User: The target is a helix-turn-helix transcriptional regulator from Thermodesulfobacteriota.

Target sequence: MKEPTNVQIIEQNGVPVFAVIPYDEYLQAFPSVEADDDTLIPHEVVSILVDQDCNLVKAWRLHLGLTQKDVASRAGISQAALSQMEKSDNLRTSTLEKLAAAMNLTVEQLTD

Starting nanobody binder, numbered sequentially along its chain: EVQLVESGGGLVQAGGSLRLSCVASGIISSSSHLAWYRQPPGNERDWVATINYGGPYYADSVKGRFTVSRDNAKNTLYLQMNSLEPEDTATYYCWDPLKEIWGQGTLVTVSS

Structure prediction before any mutation:
Amino acid sequence: MKEPTNVQIIEQNGVPVFAVIPYDEYLQAFPSVEADDDTLIPHEVVSILVDQDCNLVKAWRLHLGLTQKDVASRAGISQAALSQMEKSDNLRTSTLEKLAAAMNLTVEQLTD
Amino acid sequence: EVQLVESGGGLVQAGGSLRLSCVASGIISSSSHLAWYRQPPGNERDWVATINYGGPYYADSVKGRFTVSRDNAKNTLYLQMNSLEPEDTATYYCWDPLKEIWGQGTLVTVSS
């Protein structure tokens, strides 16, 4: 990957707070910035995983902007069941299949 | 405390357009996820669109007609609604999935 070469740093109180790059170089440096979705797990989903200390089910739901109620309704389960599944580190394949279908994902995207 | 305030709703004839705004008060990071939901009269809230770093996501029922965008300098989420149909009649809500904060809603009525 070619790194951007024309980065400008904006500082506030002597602290860097923003980086500005030419849009062409941004696209070259991050060619998958548009969710090109060939990536199984987007960077933003991983960021939510780490920042929220949650499992992939919750990270994907938050990334997609879906409520527990919405996903539970689509999956044909109660919201309480979904809440428990979002706390689990060990979900059965049949459960993952329901959740993946509800969010228009593959089972592989909900697993490592 | 962050609050979300929607505006721009109103009465419009079928085939018309409206642009909704959701202004976030308080400090919002540039990586904030924001989504639009709608609640038709007598029904549950339905997901409409989400914007995040991965790009916009749309419900199938609105693809090609609605466009979501964000102005981070103004902490504002927009929903441009074109080719409106009577079934688009609903209260439209802005939602921050990470903070789990809803706006108050703005009513859109599409008459035939």

Advisor: All structures and outcomes here come from computational prediction, not from an assay.

User: Can you tell me whether mutating the binder's Pro97 to Asp damages the interface?

Advisor: Yes, predicted binding suffers badly. Pro97, in CDR3, rests against the target's Leu62 and Gly65, while the Asp variant has no reliable binding mode. Burying a charge against that uncharged surface is probably costly.

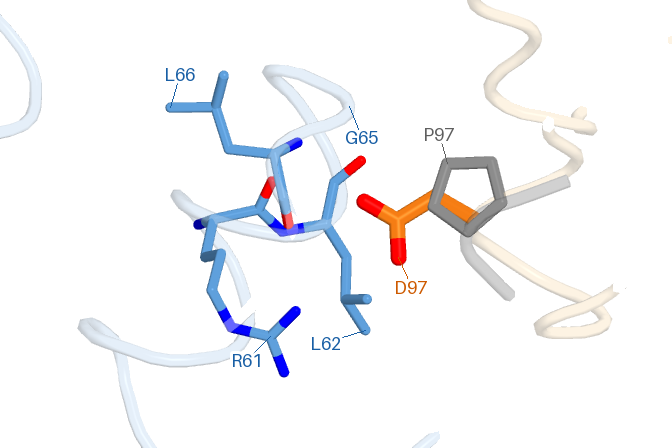
Pro97 to Asp overlaid on the earlier pose near target Leu62 and Gly65, with the old side chain gray, the new orange and target residues blue. The close-ups each come from a single predicted structure, whose polar contacts are dashed; the discussion ignores those that don't recur across predictions.

User: Would you expect Tyr53 to Arg to destabilise the complex?

Advisor: No, predicted stability stays about the same. Both residues lie against the target's Glu44 from CDR2. Arg forms no salt bridge there, which may be why its charge earns nothing. The starting design remains the baseline.

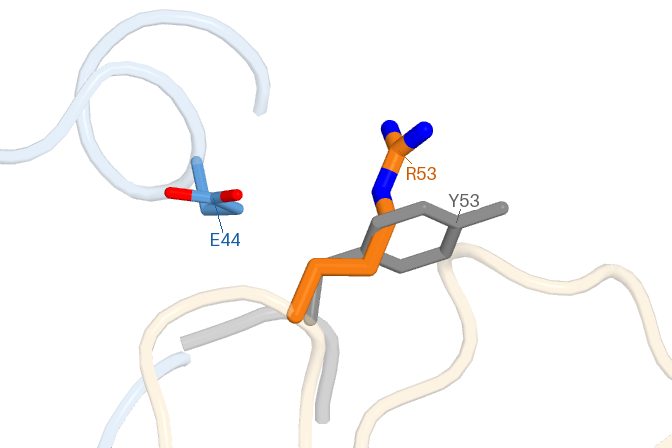
Tyr53 to Arg beside target Glu44.

User: Would Asn52 to Gly with Pro97 to Ala disrupt binding?

Advisor: Yes, predicted binding is weaker. Asn52 in CDR2 hydrogen bonds to the backbone and side chain of the target's His63, and Pro97 covers target Leu62 and Gly65. With both trimmed, the binder's placement is uncertain, and neither mutation can be singled out.

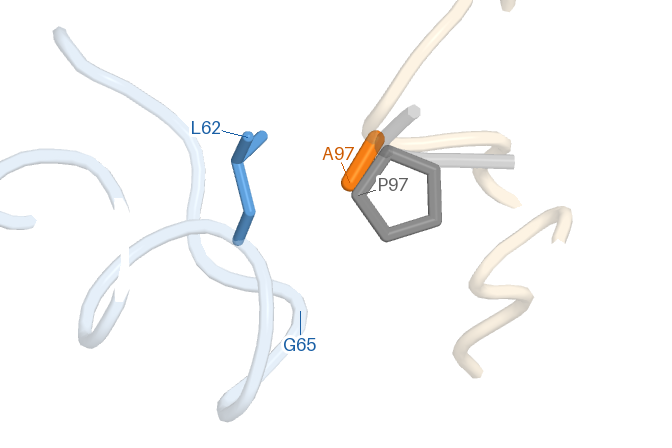
Pro97 to Ala near target Leu62 and Gly65.

User: Gain, loss or no change from Trp95 to His?

Advisor: A large predicted loss. Trp95 in CDR3 lies across the target's loop of Gly65, Leu66 and Thr67. The His variant finds no convincing pose, perhaps because a smaller, more polar ring cannot cover that surface.

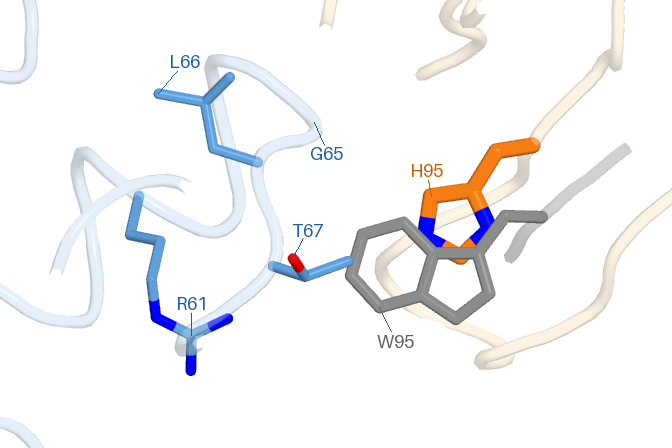
Trp95 to His by target Gly65, Leu66 and Thr67.

User: If we mutate Ala35 to Ser, do we lose affinity?

Advisor: No, predicted affinity is kept. Ala35 in CDR1 only grazes the target's Gly65, and Ser adds a hydrogen bond to that residue's backbone. The bond may just repay the cost of taking a hydroxyl out of water. The baseline keeps Ala.

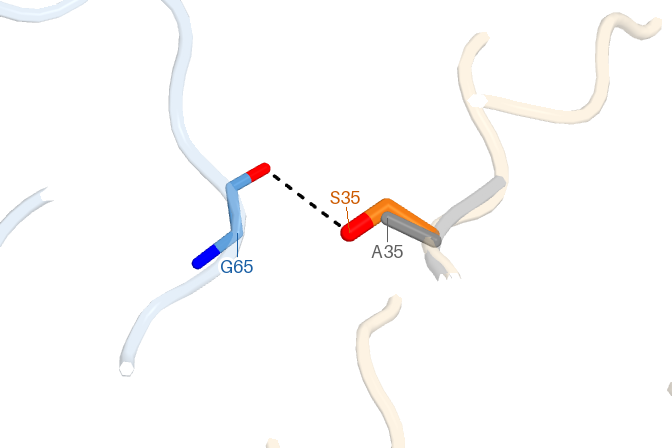
Ala35 to Ser next to target Gly65.

User: True or false: Gly54 to His strengthens binding.

Advisor: True, predicted binding improves. Gly54 in CDR2 offers a backbone hydrogen bond to the target's Glu44. His trades it for contact with target Pro42, where a ring plausibly buries surface that glycine cannot. This becomes the baseline.

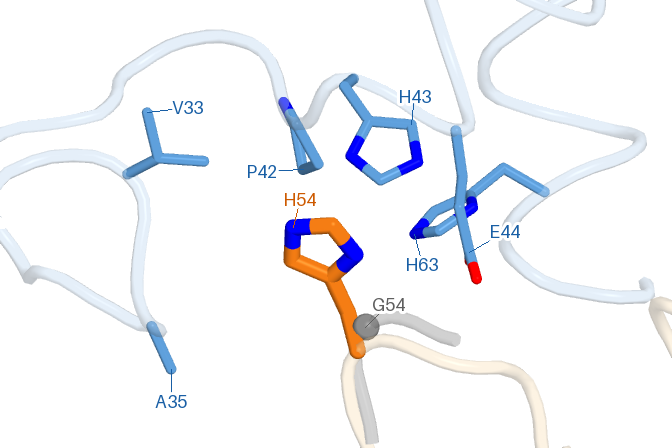
Gly54 to His near target Pro42, His43 and Glu44.

User: Does Leu98 to Phe damage the interface?

Advisor: No, it likely benefits binding. Leu98 in CDR3 touches the target's helical residues Ile48 and Leu62. Phe keeps these and reaches target Gln52, apparently filling the patch better. Elsewhere, the binder's His33 moves its hydrogen bond from target His63 to Glu44, and its Tyr37 switches from target Gly65 to Asp70. Phe98 joins the baseline.

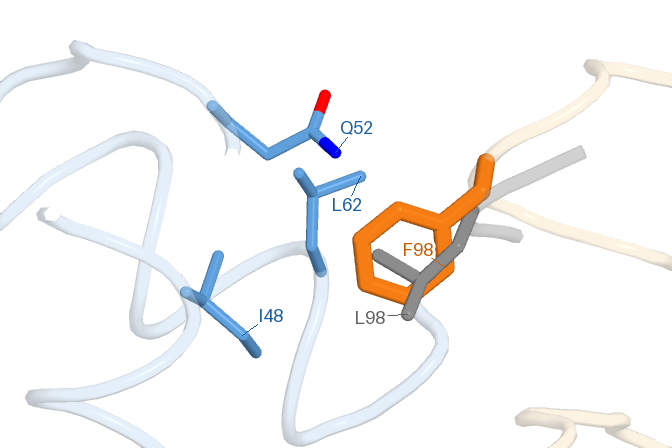
Leu98 to Phe against target Ile48, Gln52 and Leu62.

User: Would you expect Asn52 to Gly with Gly55 to Ser to destabilise the complex?

Advisor: No, the complex is likely stabilised, and both mutations are carried forward. Gly52 gives up Asn's hydrogen bonds to the target's His63 and only brushes target Glu44, while position 55 has no lasting contact either way. The binder's His33 returns from Glu44 to His63, its Tyr37 regains target Gly65, and its His54 leaves target Pro42. CDR2 may be resettling, but the credit belongs to the pair.

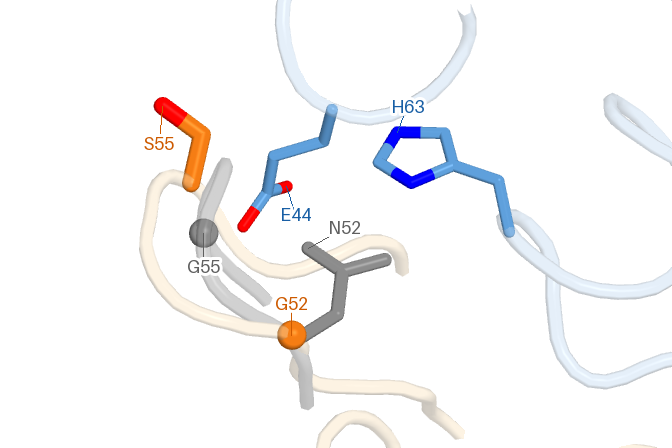
Asn52 to Gly and Gly55 to Ser near target Glu44 and His63.

User: Would Gly52 to Thr, Tyr53 to Asn, Tyr57 to Arg and Phe98 to Leu together disrupt binding?

Advisor: Yes, severely in the prediction, which leaves the pose unresolved. In the baseline, Gly52 and Tyr53 sit by the target's Glu44, Tyr57 of CDR2 engages target His63 and Leu64, and Phe98 spans target Ile48, Gln52 and Leu62. Losing aromatic packing may matter, but the blame cannot be divided.

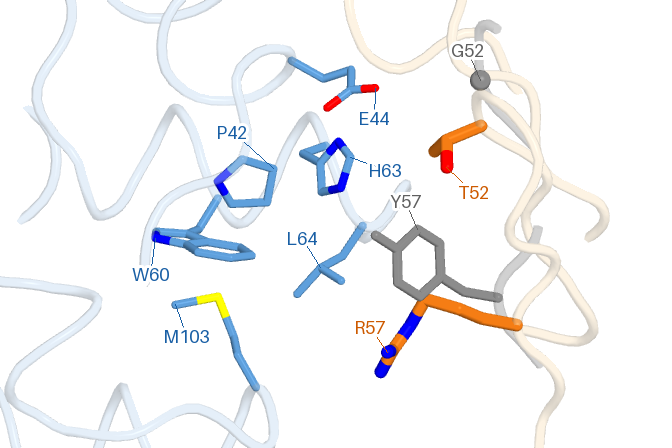
Tyr57 to Arg and Gly52 to Thr near target Glu44, His63 and Leu64.

User: Gain, loss or no change from Ala35 to Gln?

Advisor: A large predicted loss, with no dependable pose. Ala35 sits just off the target's Gly65. Since polar Ser is tolerated, the likely problem is that Gln is too long for the space.

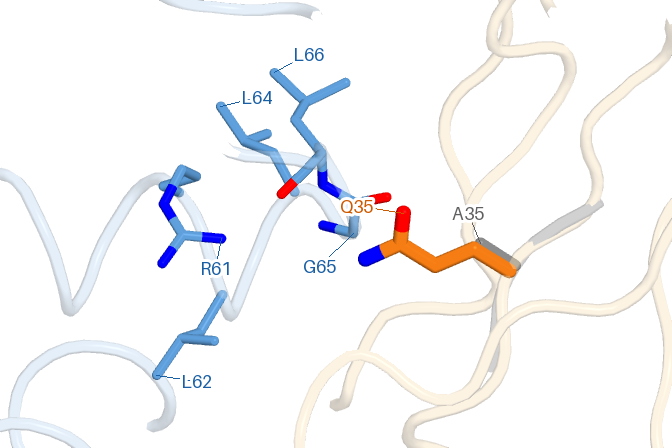
Ala35 to Gln overlaid on the earlier pose near target Leu64, Gly65 and Leu66.

User: If we mutate Tyr53 to Asp, do we lose affinity?

Advisor: No, predicted affinity holds, and the baseline is unchanged. Asp keeps Tyr's backbone hydrogen bond to the target's Glu44, though it brings a like charge close and the binder's His54 loses its own bond to Glu44. With Tyr, Arg and Asp faring alike, this side chain seems to matter little.

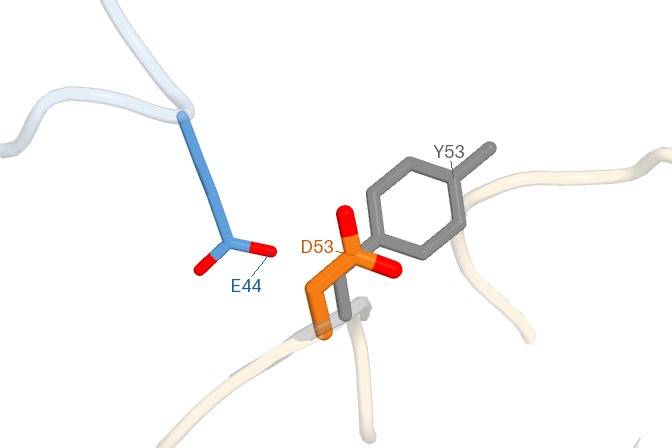
Tyr53 to Asp beside target Glu44.

User: True or false: Ser29 to Phe strengthens binding.

Advisor: False; predicted binding is essentially unchanged. Neither residue at this CDR1 position makes consistent contact with the target, so the ring has no partner there. The baseline stands.

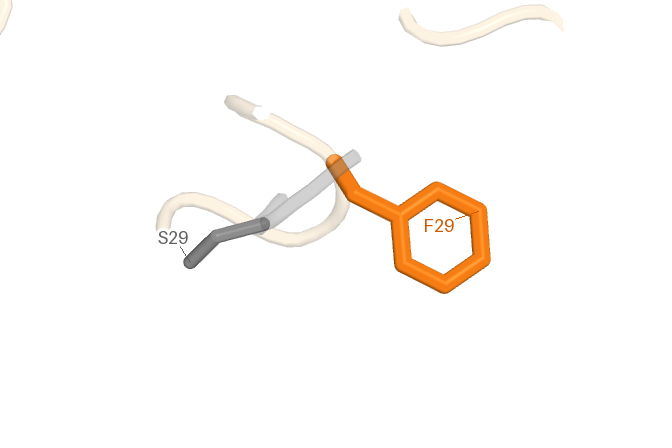
Ser29 to Phe, with no target residue close enough to draw.

User: Does combining Ile28 to Ser, Ser29 to Phe, Tyr53 to Asp and Pro56 to Ile damage the interface?

Advisor: No, it likely benefits binding, and the whole set enters the baseline. Positions 28, 29 and 56 stay clear of the target, Asp53 keeps the backbone bond to target Glu44, and the binder's Ser55 gains one. Phe29 and Asp53 are each neutral alone, so the other mutations or the combination may reshape the loops. The contacts do not settle which.

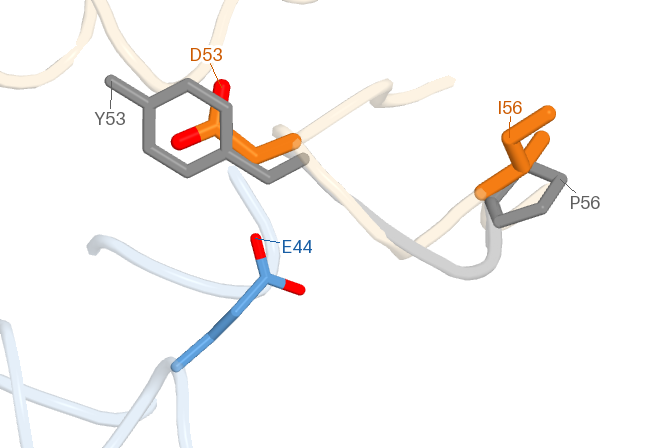
Tyr53 to Asp and Pro56 to Ile near target Glu44.

User: Would you expect Phe98 to Trp to destabilise the complex?

Advisor: Yes, the complex is likely much less stable. Trp still meets the target's Ile48 and Gln52 but loses Leu62, and the binder's Ser55 loses its backbone bond to target Glu44. The double ring is probably too bulky to seat properly.

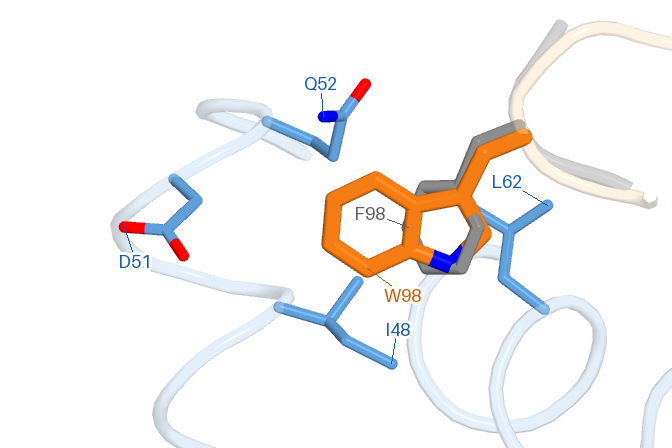
Phe98 to Trp by target Ile48, Gln52 and Leu62.

User: Would His33 to Phe with Thr50 to Gln disrupt binding?

Advisor: Yes, predicted binding drops sharply, and no clear pose emerges. His33 in CDR1 touches the target's Glu44 and hydrogen bonds to its His63. Thr50 in CDR2 bonds to the backbone of target Leu64 and nestles against Gly65. Phe cannot make such a bond and Gln may crowd the site, so either could be responsible.

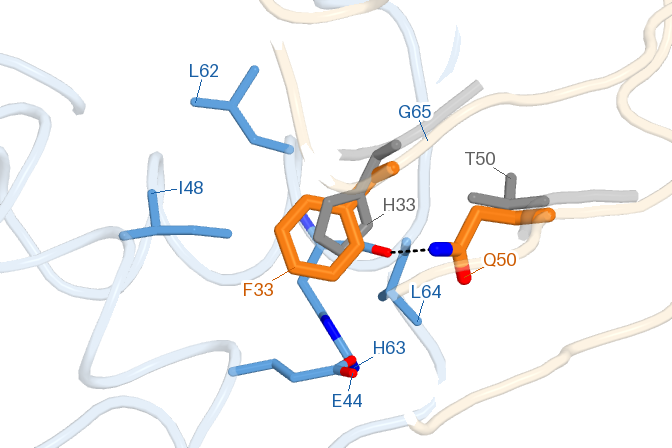
His33 to Phe and Thr50 to Gln near target Glu44, His63, Leu64 and Gly65.

User: Gain, loss or no change from Tyr57 to Glu?

Advisor: A large predicted loss. Tyr57 hydrogen bonds to the target's His63 and lies against His63 and Leu64, whereas Glu holds on to nothing. The binder shifts, and its Tyr37, His54 and Ser55 also lose contacts. The ring probably anchors CDR2 in a way a flexible, charged side chain cannot.

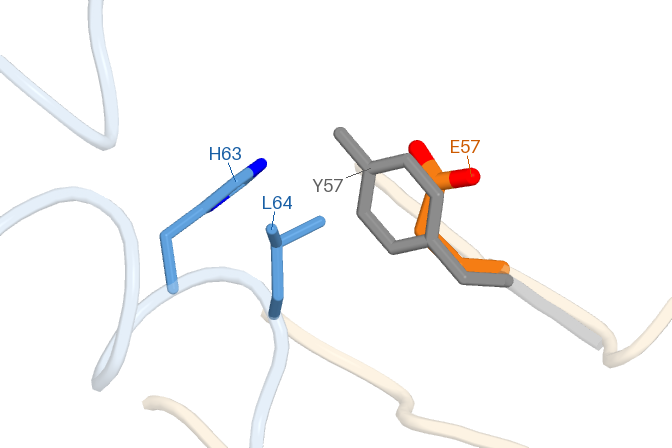
Tyr57 to Glu by target His63 and Leu64.

User: If we mutate Phe98 to Ile, do we lose affinity?

Advisor: No, predicted affinity is about the same. Like Phe, Ile reaches the target's Ile48, Gln52 and Leu62. The binder's Pro97 gains contact with Leu62, while its Tyr37 and His54 lose contacts with target Asp70 and Glu44 respectively. Covering the whole patch seems to count for more than aromaticity. The baseline keeps Phe.

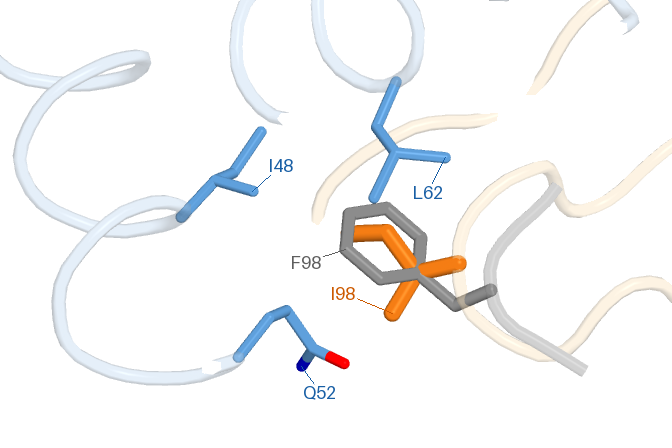
Phe98 to Ile against target Ile48, Gln52 and Leu62.

User: True or false: His33 to Phe alone strengthens binding.

Advisor: False; predicted binding gets much weaker. Phe still touches the target's Glu44 and His63 and adds Ile48, but the hydrogen bond to His63 goes, as does the bond from binder Tyr37 to target Asp70. Extra packing apparently cannot replace a polar ring here. This could account for the loss alongside Thr50 to Gln, whose own effect remains unknown.

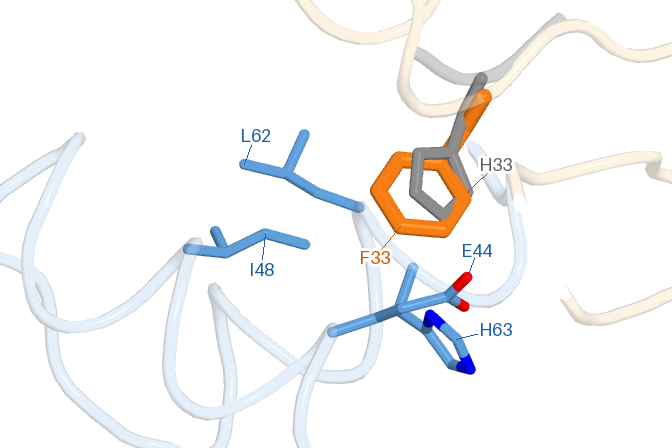
His33 to Phe, with the old binder overlaid on the new pose, near target Glu44, Ile48 and His63.

User: Does Trp95 to Glu damage the interface?

Advisor: Yes, predicted binding suffers badly. Trp95 rests on the target's Thr67 in the baseline, and with Glu the binder has no trustworthy placement. Together with the His result, this suggests the site needs a broad, largely nonpolar ring.

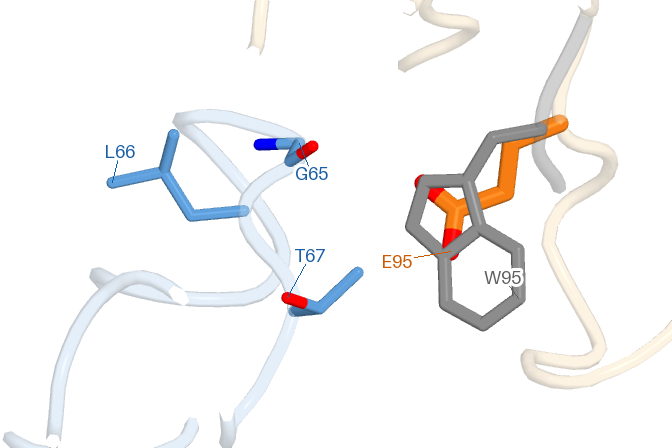
Trp95 to Glu overlaid on the earlier pose by target Gly65, Leu66 and Thr67.

User: Which design comes out best, and what does this target want from a binder?

Advisor: The best is the current baseline, predicted to bind far better than the start, with a confidently modelled interface. It carries Ile28 to Ser, Ser29 to Phe, Asn52 to Gly, Tyr53 to Asp, Gly54 to His, Gly55 to Ser, Pro56 to Ile and Leu98 to Phe.

Final sequence: EVQLVESGGGLVQAGGSLRLSCVASGISFSSSHLAWYRQPPGNERDWVATIGDHSIYYADSVKGRFTVSRDNAKNTLYLQMNSLEPEDTATYYCWDPFKEIWGQGTLVTVSS

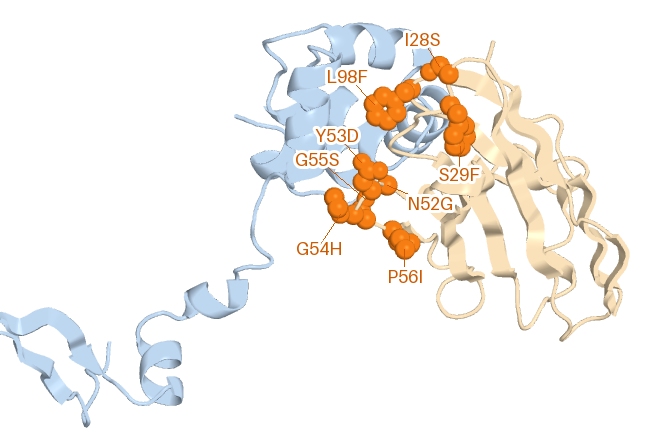
The final complex, with the target pale blue, the binder pale orange and side chains that differ from the start as orange spheres.

The predictions favor close coverage of the target from Leu62 to Thr67. On the binder, that means His33 and Tyr57 as rings that hydrogen bond to target His63, Trp95 over target Thr67, and Pro97 and a small residue at 35 against target Gly65. The binder's Thr50 and framework Tyr37 bond to the backbone of this stretch, while framework Trp47 and Trp102 add packing, though none of these is tested alone.

Binder position 98 does best with a hydrophobic side chain spanning target Ile48, Gln52 and Leu62, as Phe and Ile do. The target's Glu44 is met largely by the binder's backbone from 53 to 55, with His favored over Gly at 54 and either charge tolerated at 53.

The predictions argue against acidic residues at binder positions 57, 95 and 97, a smaller polar ring at 95, a nonpolar ring at 33, and excess bulk such as Gln at 35 or Trp at 98.